# Mutating a nanobody against the UPF0102 protein EDD72_12213

The starting design was a 117-residue nanobody directed at EDD72_12213, a UPF0102 protein from Bacillaceae. All structures and binding effects described here were computed, not measured.

Target sequence: MTIQRKILGKWGEEKAKEYLLSQGYVLIEENWRTRYGELDLIMLDQGTVVFIEVRTKSNLHYGKAIESIDQRKQHKLLLTAQAFLQSKKWWDRPIRFDMVSLDKIQGVYHIQHVKDIINY

Starting nanobody: QVQLQESGGGLVQPGGSLRLSCAASGSTFNLLRIGWYRQAPGKQRELVAAIILIGLTKYADSVKGRFTISRDNAKNTVYLQMNSLKPEDTAVYYCTARQMSSTEFYWGQGTQVTVSS

This is the structural model for those sequences.
């Protein structure tokens, strides 16, 4: 990973966080890491614990829109989320997995928030 | 819209074993939690065991080491293996489930487990 990609990724996470805070979400954790993977943002939406995957378009190697997260990534997210819930003993709270995408269009980044991105 | 059907209850002697099954049908996607509660006469319902998300398990202290919860995803079925049963395990056992974004529990009709000599 190049330094420029790391800086852009961290910038994207900061912008996603700022956006969600402006929408009334409450920050719980950021960059929460286990041996299974990392959760970019963990926020509270009126009692629901929301695990947020952040993606920046200029970081897109995938060509895939937001239509799906590949099965391997989905599995890692689920494993990491259950570790987080265990660490907080939050096994009865409602949860949700969202994506925030930052797409560069004509030199300007646009934010897109998609709720409920995981079906397992 | 999750339907839960329990089976496997019955009468067993102290020290014996039973295996409960819970078949889930309907909208079984995105389950946060599926597992077992029990209610003995004159007592409140209590958690016995649950699977959270894809494999995190939780047990009541009173059953740890004796009961094992497991899931067969291909059959949408959750099992409760109950070993070294005691008279105090006598109760109606309920399968329960909850979807990720919901605070409501779905409940089965219950299956009786009776442990007596």
């Amino acid at each position: 990973m190049t330094i420029q990609r790391k800086i852009l990724g961290k910038w994207g996470e900061e912008k996603a966080k700022e956006y969600l805070l402006s929408q009334g979400y409450v920050l719980i954790e950021e960059n929460w890491r286990t041996r299974y993977g990392e959760l970019d943002l963990i926020m509270l939406d009126q009692g629901t614990v929301v695990f947020i995957e952040v993606r920046t378009k200029s970081n897109l190697h995938y060509g895939k829109a937001i239509e799906s997260i590949d099965q391997r990534k989905q599995h890692k997210l689920l494993l990491t989320a259950q570790a987080f819930l265990q660490s907080k003993k939050w096994w009865d709270r409602p949860i949700r997995f969202d994506m925030v995408s930052l797409d560069k269009i004509q030199g300007v980044y646009h934010i897109q928030h998609v709720k409920d991105i995981i079906n397992y | 819209q999750v339907q839960l059907q329990e089976s496997g209850g019955g009468l067993v002697q102290p020290g014996g074993s039973l295996r409960l099954s819970c078949a889930a049908s309907g909208s079984t996607f995105n389950l946060l939690r599926i597992g077992w509660y029990r209610q003995a006469p004159g007592k409140q319902r209590e958690l016995v065991a649950a699977i959270i998300l894809i494999g995190l398990t939780k047990y009541a202290d009173s059953v740890k080491g004796r009961f094992t919860i497991s899931r067969d995803n291909a059959k949408n079925t959750v099992y409760l293996q109950m070993n070294s049963l005691k008279p105090e395990d006598t109760a109606v056992y309920y399968c329960t489930a909850r979807q990720m974004s919901s605070t409501e529990f779905y409940w089965g009709q219950g299956t009786q487990v009776t442990v007596s000599s």

Residues are numbered sequentially along each chain, without an antibody numbering scheme. The binder's CDR2 lay against a target helix (Leu78 to Gln86) and the neighboring Trp91. CDR1 and CDR3 met the target's Asp92–Pro94 loop, the strand beginning at Ile95, and the chain end at Tyr120. Each candidate was made from the best design so far, called the working design, and compared with it.

## Asn30Gln and Leu56Ile

This pair was predicted to destabilize the complex. Asn30 in CDR1 had hydrogen-bonded to target Tyr120, and Leu56 in CDR2 had rested on target Gln82 and Gln86. The candidate could not be placed reliably, leaving the cause unresolved.

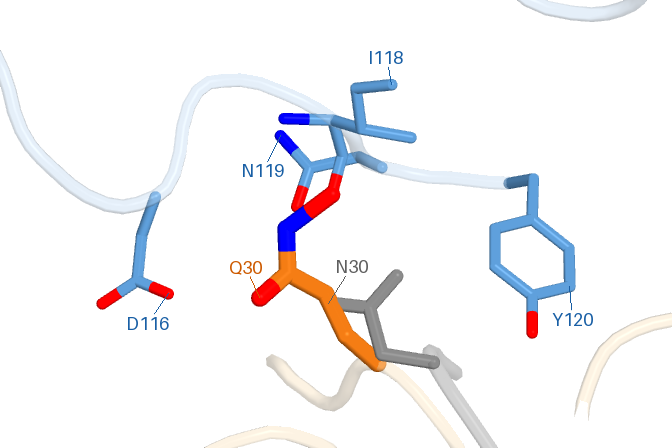
Asn30Gln near target Asn119 and Tyr120, with the old side chain gray, the new one orange and target residues blue. The close-ups each come from a single predicted structure, whose polar contacts are dashed; the description keeps to bonds found in a majority of the models.

## Leu53Glu and Gly55His

For these CDR2 mutations, the model expected binding to fall sharply. Leu53 had nestled against target Ala81, Gln82 and Ile95, while Gly55's backbone bonded to target Gln82. No dependable pose emerged. A charge in that largely nonpolar site may have been costly, though histidine could also have contributed.

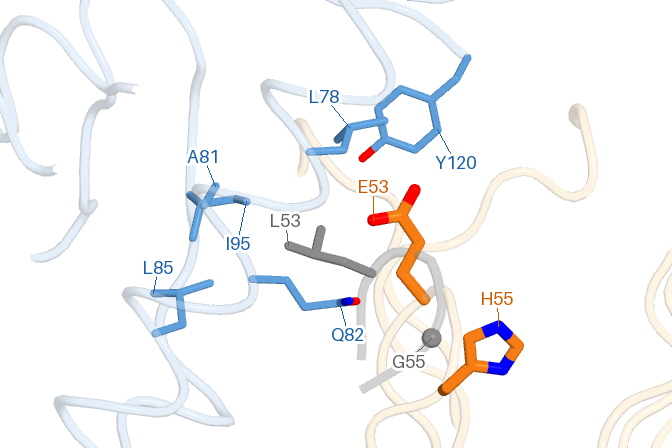
Leu53Glu and Gly55His near target Ala81, Gln82 and Ile95.

## Met100Val and Ser101Leu

Against the working design, this CDR3 pair likely lost heavily on predicted binding. Met100 had contacted target Ile95, Phe97 and Tyr120, whereas Ser101 only grazed the surface. Valine may lack methionine's reach, but the new placement was too uncertain to tell.

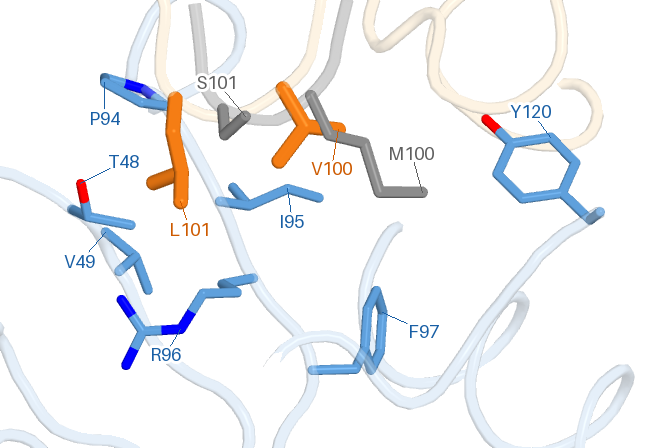
Met100Val and Ser101Leu, laid onto the earlier pose, near target Ile95 and Phe97.

## Ser102Tyr

Ser102Tyr was probably a neutral change in modelled binding. Both side chains merely brushed target Pro94, suggesting that this CDR3 position lay at the interface's edge. The starting design was kept.

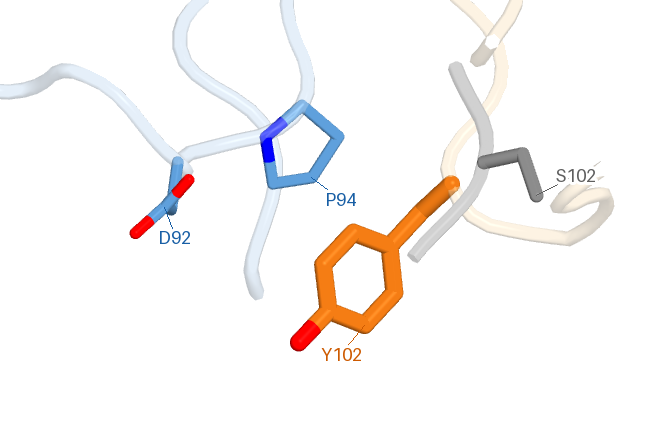
Ser102Tyr near target Asp92 and Pro94.

## Leu53Ile and Arg98Leu

These mutations were predicted to destabilize the complex greatly. Arg98 in CDR3 had hydrogen-bonded to the backbone of target Asp92 and Arg93, which a leucine side chain cannot do. Isoleucine also changed the shape at position 53. Without a trustworthy pose, the effects could not be separated.

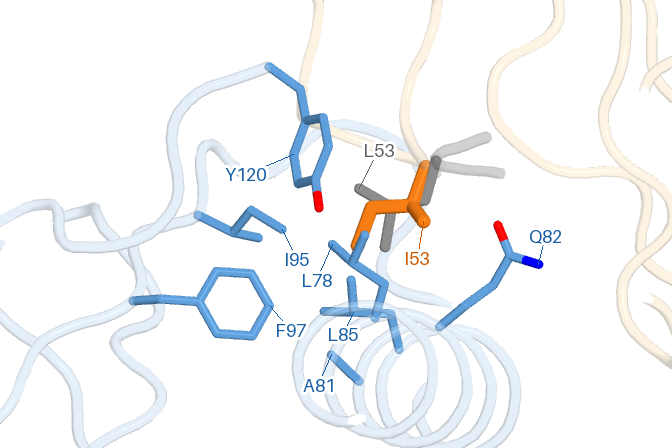
Leu53Ile near target Ala81, Gln82 and Ile95.

## Leu53Tyr and Arg98Lys

The model again expected a steep fall in binding. Lysine kept the charge but lacked arginine's spread of hydrogen-bond donors for the target loop, while tyrosine added bulk at position 53. The candidate's placement was unreliable, and either change could have been responsible.

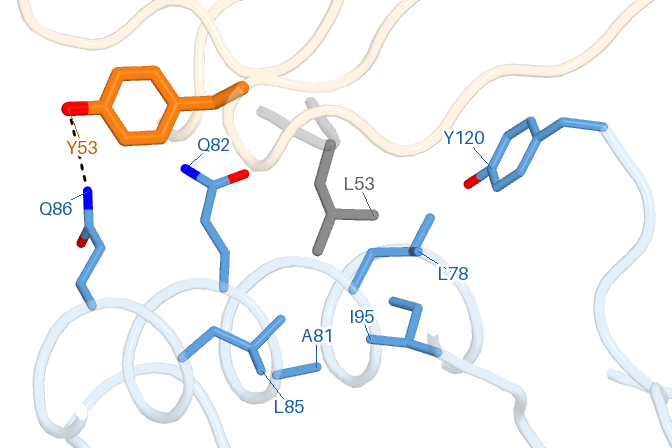
Leu53Tyr near target Ala81, Gln82 and Leu85.

## Leu32Gln and Ile54Val

This pair likely won on predicted binding and became the working design. In CDR1, Gln32 kept leucine's contact with target Ile95, touched Pro94 and added a hydrogen bond to the Arg93 backbone. In CDR2, Val54 retained target Leu78 and Leu79 and exchanged Tyr120 for His75. The backbone bond to target Ile95 passed from binder Met100 to Ser101. This candidate alone could not apportion the gain.

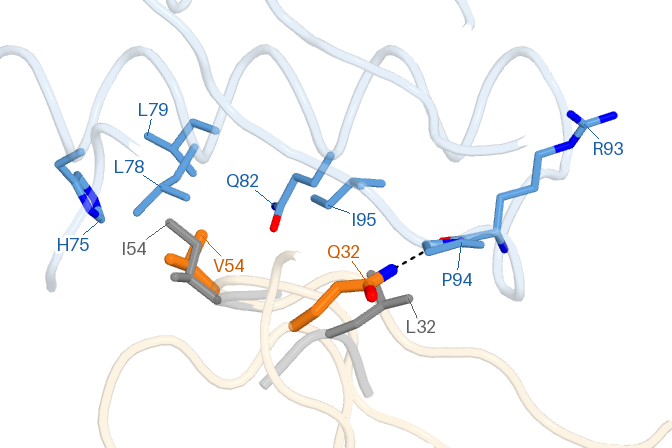
Ile54Val and Leu32Gln near target His75, Leu78, Arg93 and Ile95.

## Ile52Leu

Ile52Leu was modelled as probably a worse binder. Ile52 in CDR2 had leaned on target Trp91, but the pose shifted and leucine met target Tyr120 instead. Binder Val54 also lost target His75. Branching close to the backbone may have helped seat this loop.

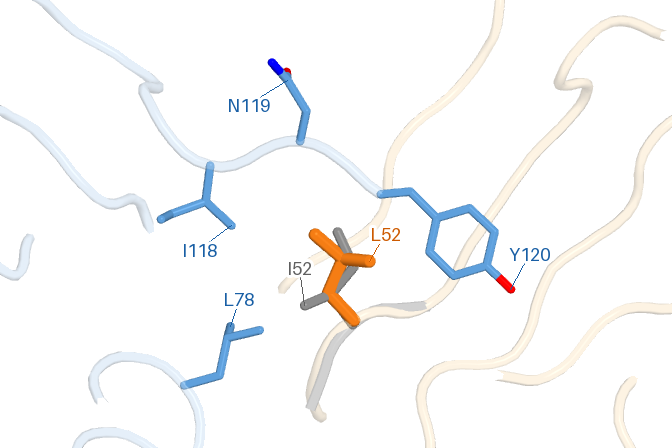
Ile52Leu near target Leu78 and Tyr120, with the old binder laid onto the new pose.

## Lys58Ser and Thr103Met

This combination was predicted to destabilize the complex severely. Lys58 in CDR2 had lain against target Trp91 and formed a salt bridge with Asp92, while Thr103 in CDR3 contacted target Pro94. Serine's lack of length and charge was a plausible cause, unconfirmed because no credible pose resulted.

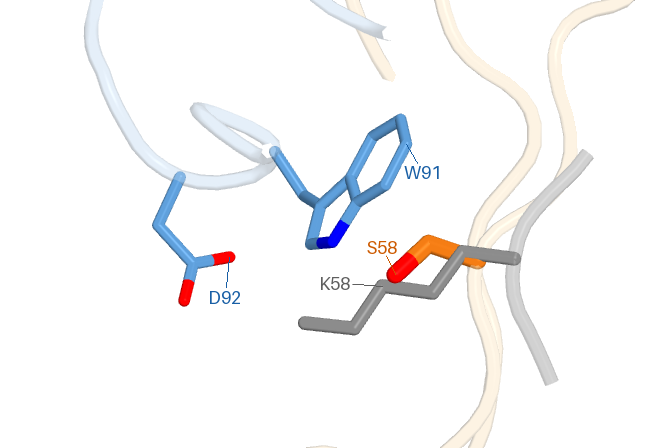
Lys58Ser near target Trp91 and Asp92.

## Leu56Asn and Ser101Tyr

Here the model expected binding to drop substantially. Leu56 had covered target Gln82, Gln86 and Trp91, and Ser101 now hydrogen-bonded to target Ile95 and Asp116. Lost nonpolar contact or crowding by tyrosine might explain the result, but the pose was uncertain.

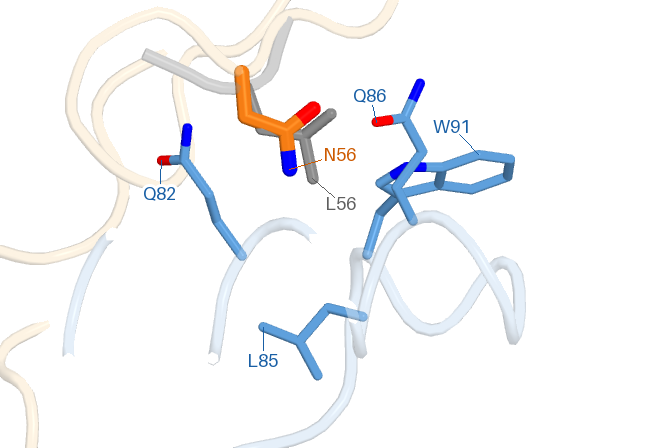
Leu56Asn, laid onto the earlier pose, near target Gln82, Gln86 and Trp91.

## Leu56Phe

Leu56Phe likely tied with the working design on predicted binding and was not retained. The ring met the same target residues as leucine, suggesting room for a larger hydrophobic group, although some binder contacts with the target's Trp91–Arg93 loop disappeared.

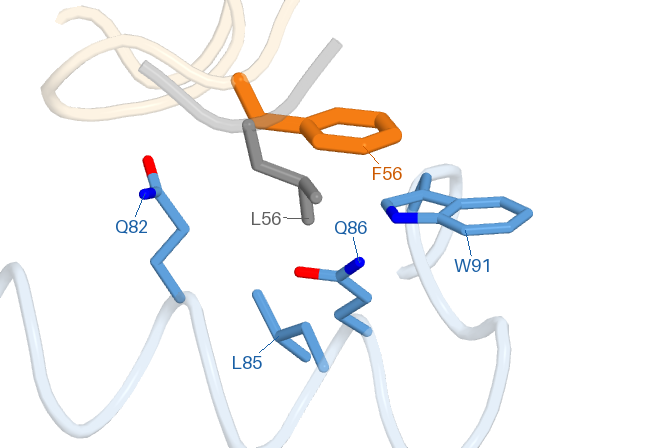
Leu56Phe near target Gln82, Gln86 and Trp91.

## Gly55Asp

Gly55Asp was probably a much better binder, according to the model, and was carried forward. Aspartate preserved the backbone hydrogen bond to target Gln82 and added one through its side chain. Carboxylates pair well with glutamine's amide, which plausibly explained the gain.

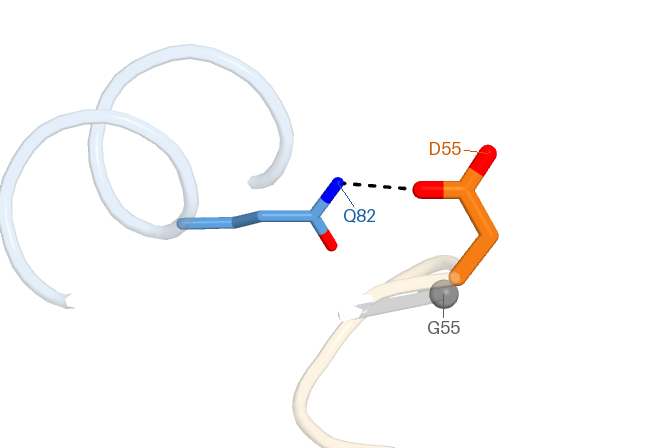
Gly55Asp beside target Gln82.

## Gln32Ile

Gln32Ile was predicted to destabilize the complex. Gln32 had bonded to the backbone of target Arg93 and Ile95, whereas isoleucine offered only nonpolar contact with Ile95. New bonds from binder Asn30 and Met100 apparently did not compensate, supporting a role for glutamine's amide.

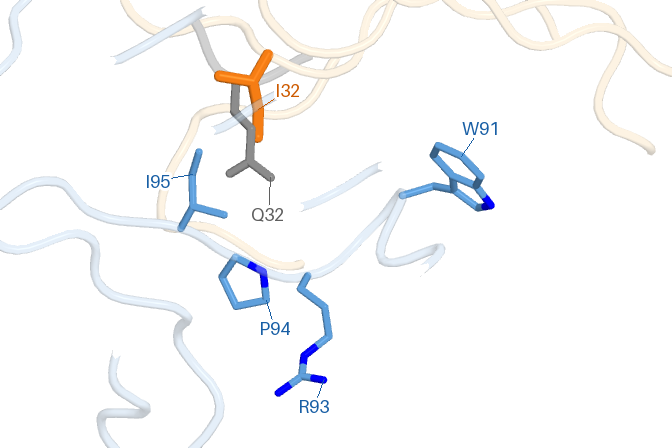
Gln32Ile near target Arg93, Pro94 and Ile95.

## Arg33Ile and Ser102Val

For this pair the model expected binding to rise, and it became the working design. CDR1 position 33 traded a salt bridge with target Asp92 for hydrophobic contact with Trp91. Val102, like serine, hardly reached target Pro94. The contacts pointed toward Ile33, although neither mutation was tested alone.

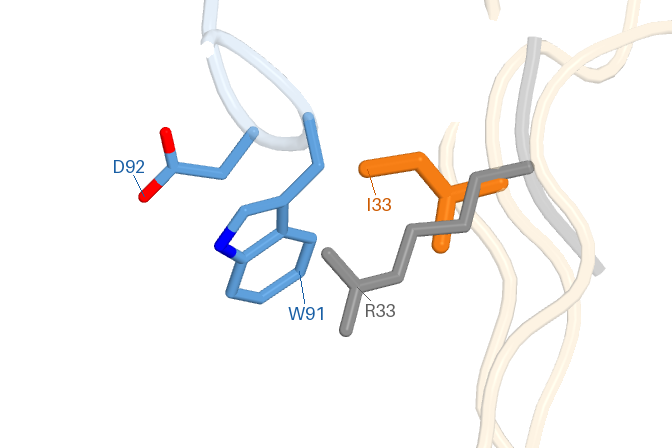
Arg33Ile near target Trp91 and Asp92.

## Leu53Tyr

Against the working design, Leu53Tyr alone likely lost by a wide margin on predicted binding. Tyrosine kept target Gln82 and Ile95 but contacted Leu85 in place of Ala81, and binder Gln32 lost its hydrogen bonds to the target backbone. The ring seemed to fit this site poorly and to unsettle CDR1.

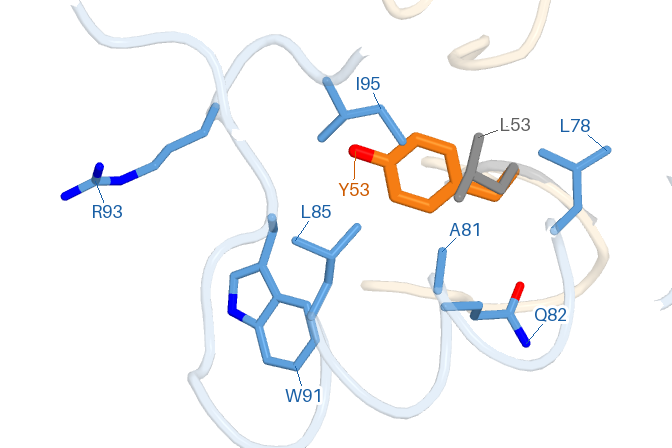
Leu53Tyr near target Ala81, Gln82, Leu85 and Ile95.

## Ile52Val and Thr103Val

This pair was probably neutral for modelled binding and was not adopted. Val52, branched like isoleucine, maintained contact with target Trp91, consistent with the earlier inference about shape. Position 103 only skimmed target Pro94 with either residue.

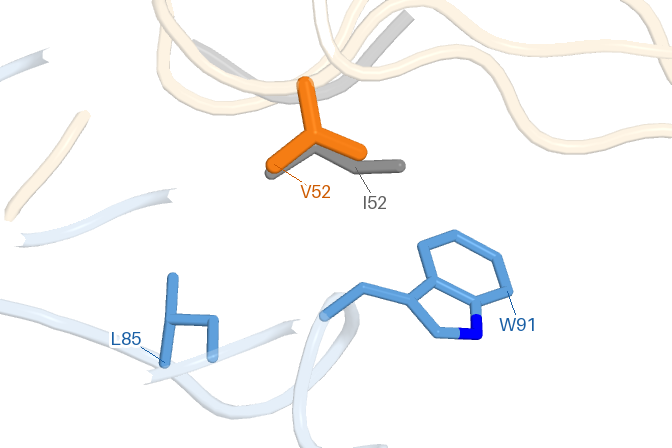
Ile52Val near target Leu85 and Trp91.

## The final design

The best design carried Leu32Gln, Arg33Ile, Ile54Val, Gly55Asp and Ser102Val. It was predicted to bind far better than the start, with a confidently modelled interface.

Final nanobody: QVQLQESGGGLVQPGGSLRLSCAASGSTFNLQIIGWYRQAPGKQRELVAAIILVDLTKYADSVKGRFTISRDNAKNTVYLQMNSLKPEDTAVYYCTARQMSVTEFYWGQGTQVTVSS

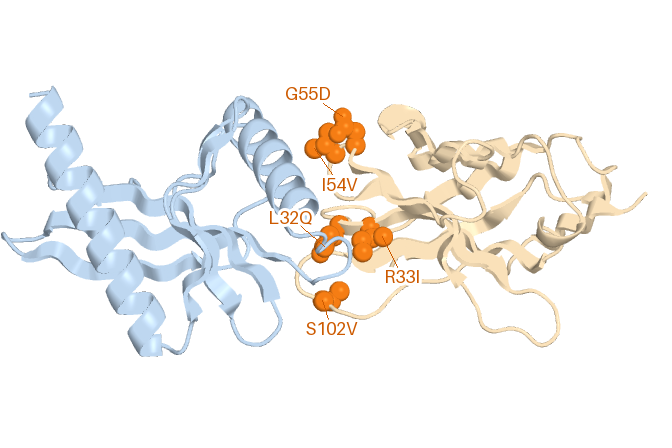
The final complex, with the target pale blue, the binder pale orange and side chains that differ from the start as orange spheres.

## What the predictions favored

Along the target helix, the predictions favored leucine at binder position 53, valine at 54, aspartate at 55 to bond with target Gln82, and leucine or phenylalanine at 56. Target Trp91 was flanked by binder Ile33, Leu47, Lys58 and residue 52, where isoleucine or valine suited.

The target's Asp92–Ile95 backbone called for hydrogen-bonding side chains, supplied by binder Gln32 and Arg98. Binder Met100 covered target Ile95 and Phe97, Ser101 bonded to target Ile95 and Asp116, and Asn30 held the target's chain end. Binder position 102 appeared tolerant.

The clearest changes to avoid were tyrosine at 53, leucine at 52 and isoleucine at 32. Replacements at binder positions 30, 58, 98, 100 and 101 also fared poorly, but only in pairs, so their individual importance remained uncertain.